Student: Which surface does this 64-residue minibinder cover on its target, a cysteine hydrolase family protein from Rosenbergiella epipactidis?

Target: MFLLPEDTQVIFCDMHQPLINQSVTMSPSALAINNTVLAELCAHFHLTTSFLTVPVSEEPAGVIDSLKFLQTSINTFHRFDANPFEDTSFVDQLNRQPEKTIVISGFSTEIGVMFTALGALRRGYRVIIAIDAVGSRSTRTENAVINTLTSVGVQILPLATIAVSLESDFSTPIGKKVLSCIGRIKQ

Starting binder: SKKAKKLWKELQKLMGKLFKKGPALGFSEDDEDSEEYKEFLKILDKYAKELKKELKERKKEKNN

The predicted pose of the binder on its target:
């Protein structure tokens, strides 16, 4: 399986520290590290990236600090609905992008991740979930959602597989960066 | 399909209520006995079945 960087975009869902601190299916630190590795891969391959955000009650912080180097006002979509496809700015921006493959990461598996995955799939995108870069407060809930997403054609892949799928030749300069990223993925 | 759109709206409404009441975190382990959780799983399953039919029909139309 191969991913073309020019045909691949990444969406980071709701990576707010107060939210991800509640993750039990992927520890908060593992979730933060793996999303940071994914962001660095986006930078290495110049992938189109988007950040979905939601209101957080305790602190007006945006996404976690390690992701901010990739974040802009143009690629950040703040929403008040669980379903990001209710946000016309997000939908308009997605429609303008030529990439037909969407990699989704973030929190939670049954909210931002699930609605983004199902909405994108229904719109004809190839959808991939980075399984070690998503998390939830409930193992049973996450398993049920992942099983459902698989049943409708969403691909569930480890971050290492996604990275190698972007560049499999480790002798190239970017392939060496891929190896370095893979070595940092938290298990 | 009209059925898939209805189920999608039901799913949105259920999660929208959860989203407004508290953290945008989804379900905790403590929620797993709730009627809201059971309804979520039921609606999600129904929607997935309808979406799968819709995607299969799109493939047939594309091949025709």
């Amino acid at each position: 399986m191969f991913l073309l960087p020019e045909d691949t975009q990444v969406i980071f869902c709701d990576m707010h520290q107060p939210l991800i601190n509640q993750s039990v299916t992927m520890s908060p630190s593992a979730l933060a590290i793996n999303n940071t590795v994914l962001a660095e891969l986006c930078a290495h391959f110049h992938l189109t990236t988007s950040f979905l955000t939601v209101p957080v009650s305790e602190e007006p912080a945006g996404v976690i600090d390690s992701l901010k180097f990739l974040q802009t006002s143009i690629n950040t979509f703040h929403r008040f609905d669980a379903n990001p496809f209710e946000d016309t700015s997000f939908v308009d921006q997605l429609n303008r992008q030529p990439e037909k493959t969407i990699v989704i990461s973030g929190f939670s598996t049954e909210i931002g991740v699930m609605f983004t995955a199902l909405g994108a799939l229904r719109r004809g995108y190839r959808v991939i979930i980075a399984i070690d870069a998503v998390g939830s407060r409930s193992t049973r809930t996450e398993n049920a959602v992942i099983n459902t997403l698989t049943s409708v054609g969403v691909q569930i892949l480890p971050l290492a597989t996604i990275a190698v799928s972007l560049e499999s030749d480790f002798s190239t300069p970017i392939g060496k960066k891929v190896l370095s990223c893979i070595g940092r993925i938290k298990q | 399909s009209k059925k898939a759109k209805k189920l999608w709206k039901e799913l949105q409404k259920l999660m929208g209520k959860l989203f407004k009441k508290g953290p945008a975190l989804g379900f905790s382990e403590d929620d797993e006995d709730s009627e809201e959780y059971k309804e979520f799983l039921k609606i999600l399953d129904k929607y997935a079945k309808e979406l799968k039919k819709e995607l299969k029909e799109r493939k047939k139309e594309k091949n025709n």

Tutor: Its two helices lie across a largely hydrophobic patch that includes the target's Met114, Phe115, Leu118 and Val145. The loop between them reaches the target's Leu19, Glu110 and Arg137. Every structure here, and every gain, loss or tie, is a computational estimate.

Student: The binder's loop residue Leu25 rests against the target's Leu19, Gln22, Phe107 and Arg137. Does L25G weaken binding?

Tutor: No, it is predicted to be about equally effective, so the starting design remains the baseline, our best so far. Glycine keeps the backbone hydrogen bond to the target's Ser108, and the binder's Ala24 settles against Leu19, perhaps compensating.

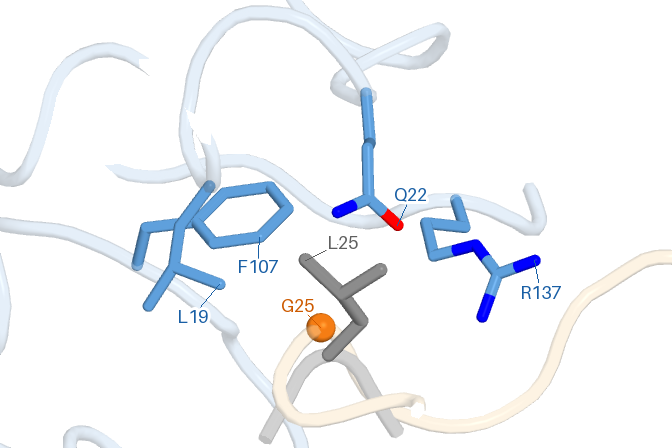
L25G near target Leu19, Gln22, Phe107 and Arg137, with the old side chain gray, the new orange and target residues blue. Throughout, dashed lines are the polar contacts of just the one model drawn; the discussion ignores those that don't recur across predictions.

Student: True or false: with L25S replacing that same packed leucine, the binder falls below the baseline.

Tutor: False; predicted binding holds. Serine trades the leucine's contacts for a hydrogen bond to the target's Gln22, suggesting that a hydrophobic side chain is optional here.

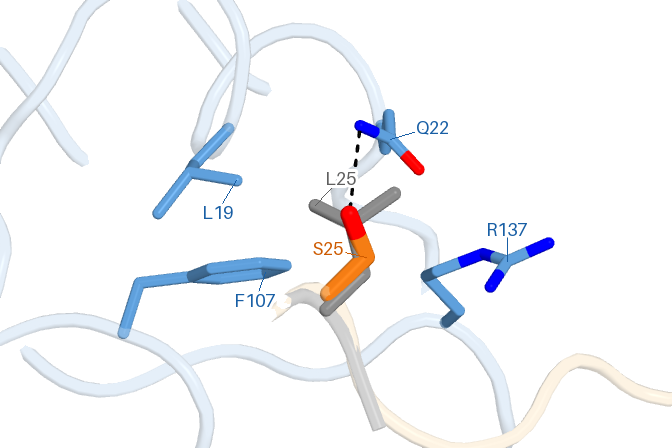
L25S beside target Leu19, Gln22, Phe107 and Arg137.

Student: Leu44, in the binder's second helix, touches the target's Met114, Val145 and Thr148. Is L44I worth synthesizing for tighter binding?

Tutor: Probably not; modelled binding looks unchanged. Isoleucine, branching nearer the backbone, keeps only Thr148, apparently at little cost.

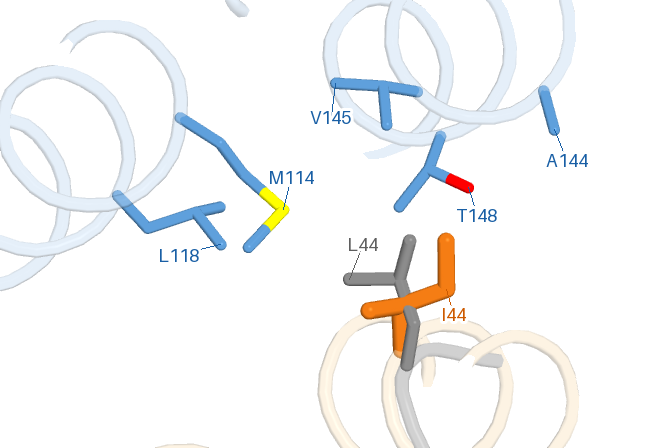
L44I with target Met114, Val145 and Thr148.

Student: Late in that helix, Arg58 hydrogen-bonds to the backbone of the target's Arg122. What does R58A do to affinity?

Tutor: Nothing meaningful is predicted. Alanine makes no lasting contact, so that peripheral bond seems expendable, though contacts gained elsewhere could mask its loss.

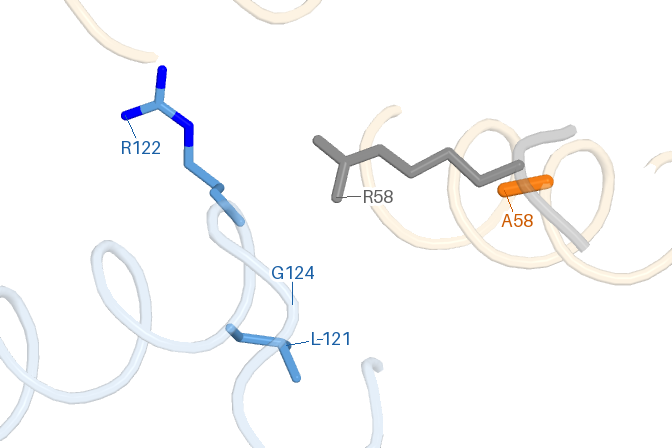
R58A near target Leu121 and Arg122.

Student: The binder's loop residue Ala24 only grazes the target's Leu19 and Val54. Is A24P stronger or weaker?

Tutor: Stronger, by prediction, and it becomes the baseline. Proline nestles against both residues. Its ring probably supplies hydrophobic surface that alanine lacks, and may also stiffen the loop.

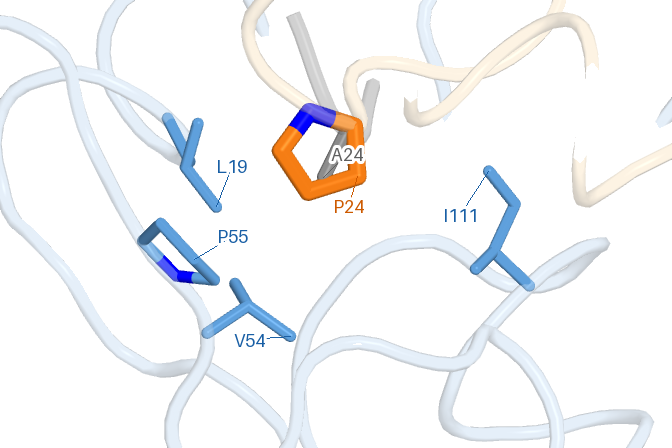
A24P beside target Leu19 and Val54.

Student: Gln12, in the binder's first helix, hydrogen-bonds to the target's Asp81, Asn83 and Glu86. Your verdict on Q12S: tighter, looser or the same?

Tutor: The same, as computed. The shorter serine retains only the bond to Asn83, so the wider network may add little. Exposed hydrogen bonds must compete with water.

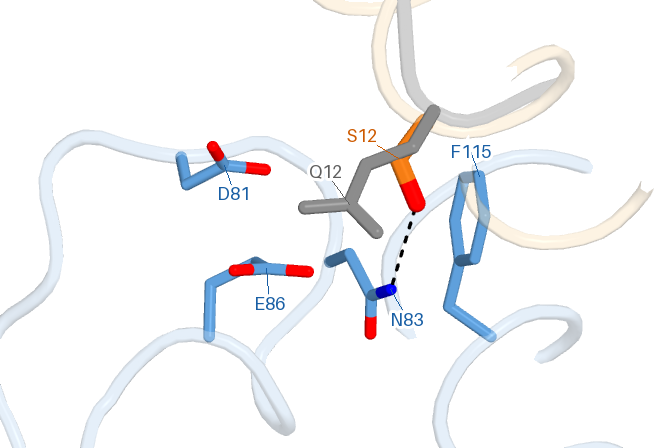
Q12S with target Asp81, Asn83 and Glu86.

Student: Glu32, in the binder's loop, hydrogen-bonds to the target's Ser138 and forms a salt bridge with Arg140. Does E32Y make the binder less effective?

Tutor: Yes, far less in the prediction. Tyrosine bonds to the target's Glu110 and presses on Ser138 and Thr141. Meanwhile the binder's Phe19 loses the target's Phe80 and Asp81, and Pro24 loses Leu19. The bulky ring may displace the loop and its neighbors.

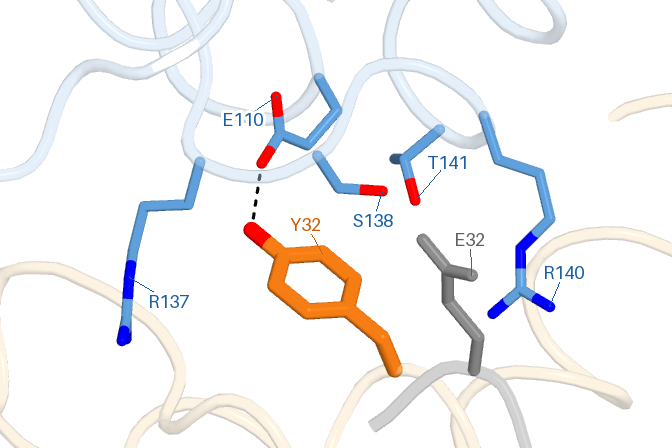
E32Y among target Glu110, Ser138, Arg140 and Thr141.

Student: The loop's Phe27 hydrogen-bonds through its backbone to the target's Glu110. True or false: with F27L, the binder no longer matches the baseline.

Tutor: True; it is expected to bind much less well. Leucine keeps that bond and even packs against Glu110, but the binder's Phe19 loses the target's Phe80, Asp81 and Ala82. Perhaps the aromatic ring supports the binder's own shape, positioning other residues.

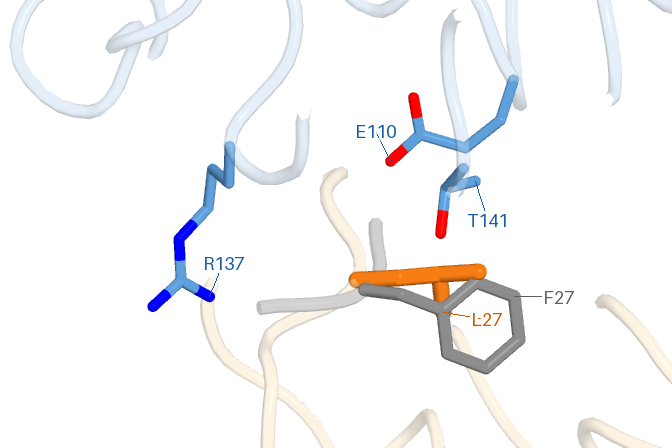
F27L near target Glu110, Arg137 and Thr141.

Student: Lys49, in the binder's second helix, has no lasting contact with the target. Is K49V worth making?

Tutor: Probably not; predicted binding stays level. Valine makes no contact either, as fits a position away from the interface.

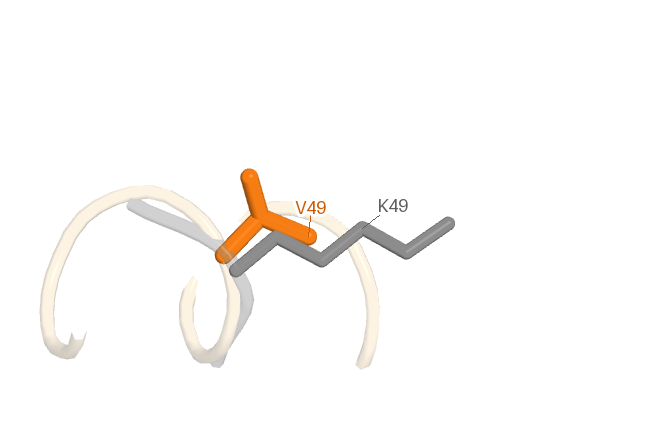
K49V, with no target residue close enough to draw.

Student: Nearby, Leu51 lies against the target's Arg122 and Val152. How does L51A affect affinity?

Tutor: It lowers predicted affinity sharply. Alanine reaches only Val152, while the binder's Leu44 loses the target's Met114 and Leu55 loses Leu121. Leucine's bulk probably fills a space that keeps this helix seated.

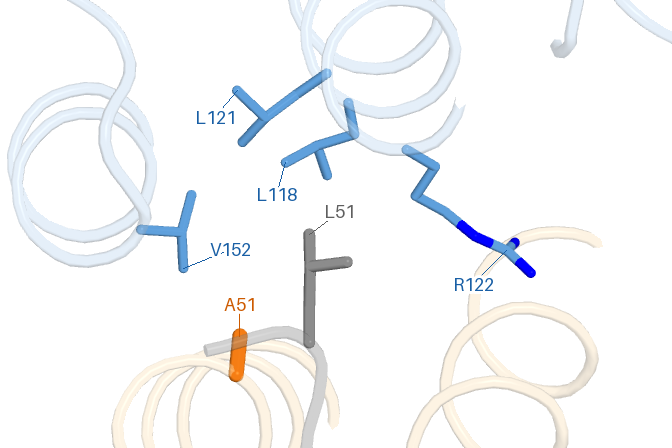
L51A with target Leu118, Leu121, Arg122 and Val152.

Student: The binder's loop residue Asp31 just brushes the target's Arg137. Stronger or weaker with D31S?

Tutor: Weaker, in the model. Serine has no lasting target contact. So small a contact change hardly explains the drop, though aspartate's negative charge might attract the arginine or steady the loop.

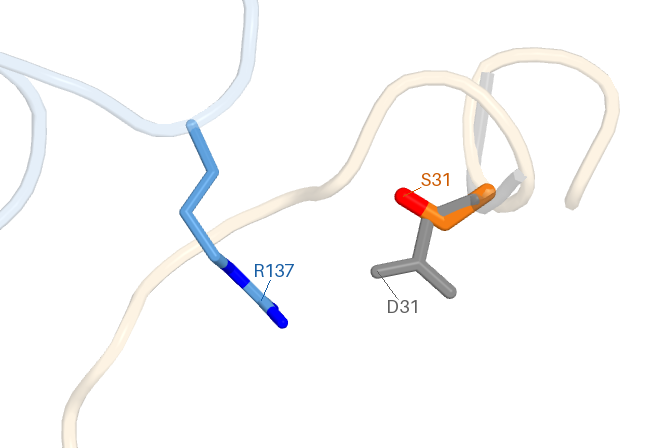
D31S near target Arg137.

Student: Back to the binder's Gln12, bonded to the target's Asp81, Asn83 and Glu86. What is the verdict on Q12E?

Tutor: About the same predicted binding. Glutamate brings a negative charge close to Glu86, yet like serine it keeps the Asn83 bond, which may be enough.

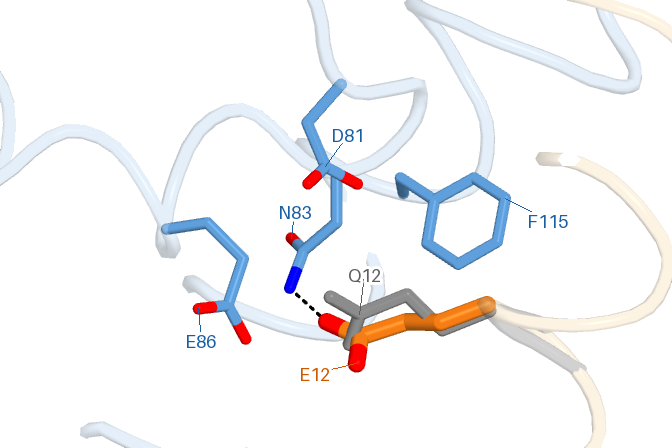
Q12E beside target Asp81, Asn83 and Glu86.

Student: Lys5, early in the binder's first helix, makes only glancing contact with the target's Arg122. Does K5D make binding less effective?

Tutor: No, more effective by prediction, and it joins A24P in the baseline. Aspartate forms a salt bridge with Arg122. Replacing a like charge with an opposite one probably turns repulsion into attraction.

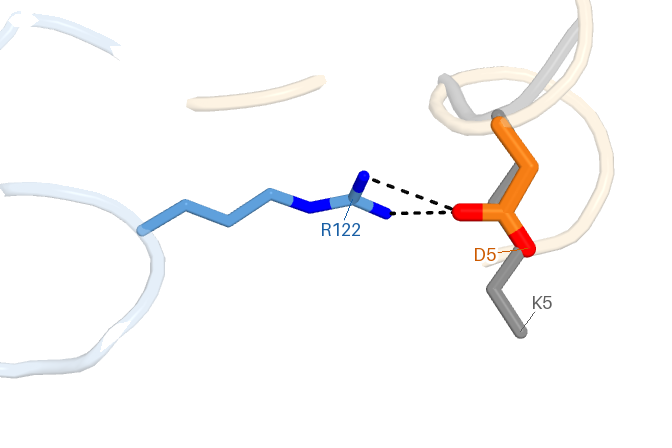
K5D with target Arg122.

Student: Lys52, in the binder's second helix, leans on the target's Ser151 and Val152. True or false: K52L falls short of the baseline.

Tutor: False; it is modelled to bind about as well. Leucine touches only Val152, perhaps doing much what the hydrocarbon stretch of lysine does.

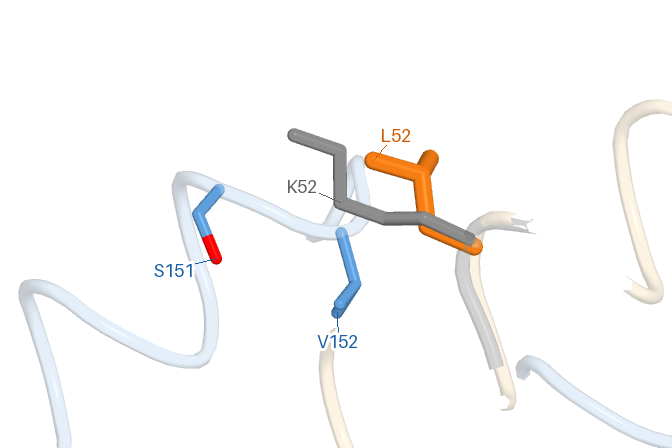
K52L beside target Ser151 and Val152.

Student: The binder's Glu32 still pairs with the target's Ser138 and Arg140. Would E32V be worth synthesizing?

Tutor: Probably not; computed binding barely moves. Valine packs against Arg140, and the binder's Glu29 takes over hydrogen bonding to Ser138. The salt bridge thus looks dispensable, suggesting that tyrosine's trouble is its size more than the missing charge.

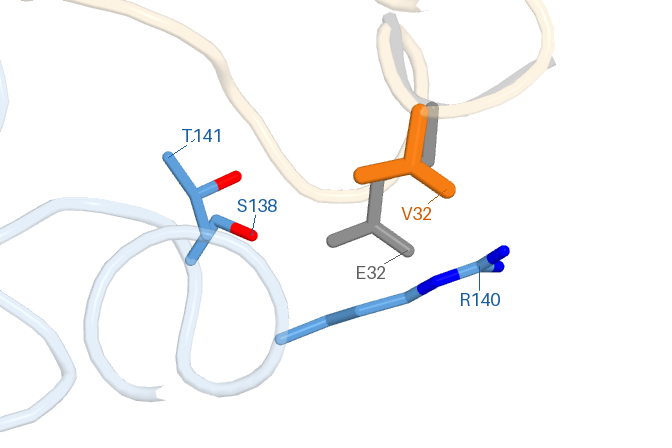
E32V near target Ser138, Arg140 and Thr141.

Student: Phe40, in the binder's second helix, covers the target's Met114 and Val145. What does F40V do to affinity?

Tutor: Predicted affinity holds steady. Valine has no lasting target contact, and the binder's Leu11 and Leu44 lose some packing too. The contacts don't explain this tolerance.

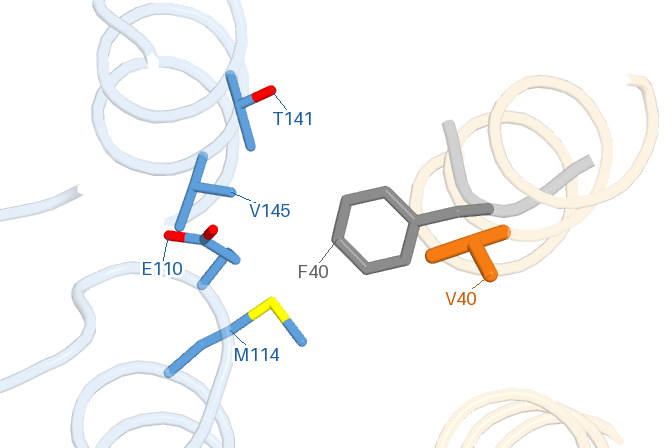
F40V with target Met114, Thr141 and Val145.

Student: In the baseline, the binder's Leu25 touches the target's Leu19, Gln22 and Arg137. Is L25Y stronger or weaker?

Tutor: Neither; the prediction is about equal. Tyrosine meets the same residues. With glycine and serine also tolerated, side-chain size seems to matter little here.

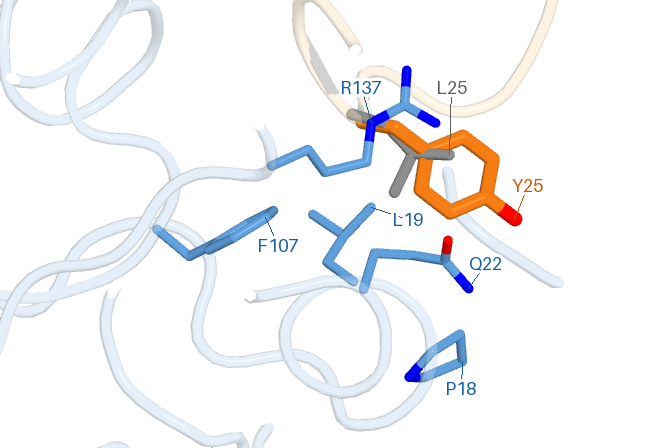
L25Y beside target Leu19, Gln22 and Arg137.

Student: Which design comes out best overall?

Tutor: The one carrying K5D+A24P, predicted to bind better than the start, with a confidently modelled interface: SKKADKLWKELQKLMGKLFKKGPPLGFSEDDEDSEEYKEFLKILDKYAKELKKELKERKKEKNN

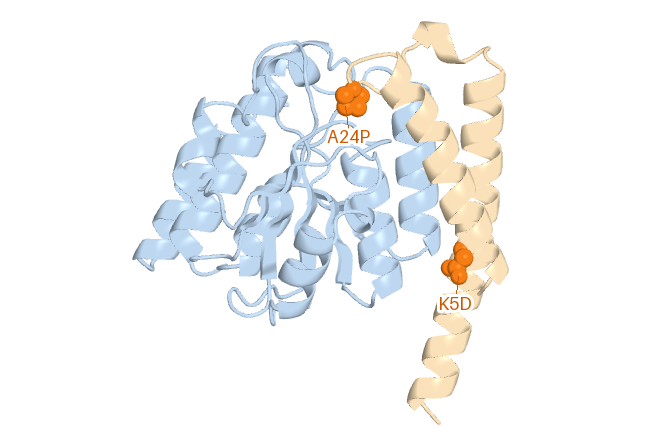
The final complex, with the target pale blue, the binder pale orange and the side chains at K5D and A24P as orange spheres.

Student: So what does this target want from a binder?

Tutor: The predictions favor an acidic residue at binder position 5, facing the target's Arg122, and proline at 24, against Leu19 and Val54. They also favor keeping a large hydrophobic side chain at 51, the aromatic ring at 27 and aspartate at 31.

The binder's Trp8, Leu11 and Met15 cover the patch around the target's Phe115, and Phe19 lies against Val54 and Phe80 through Ala82. These look central, though no trial edits them. Binder positions 12, 25, 40, 44, 49, 52 and 58 tolerate the substitutions tried, each made singly, without a predicted gain.

The models argue against shrinking Leu51 to alanine, swapping Phe27 for leucine or Asp31 for serine, and putting a bulky ring at 32, where glutamate or compact valine serves.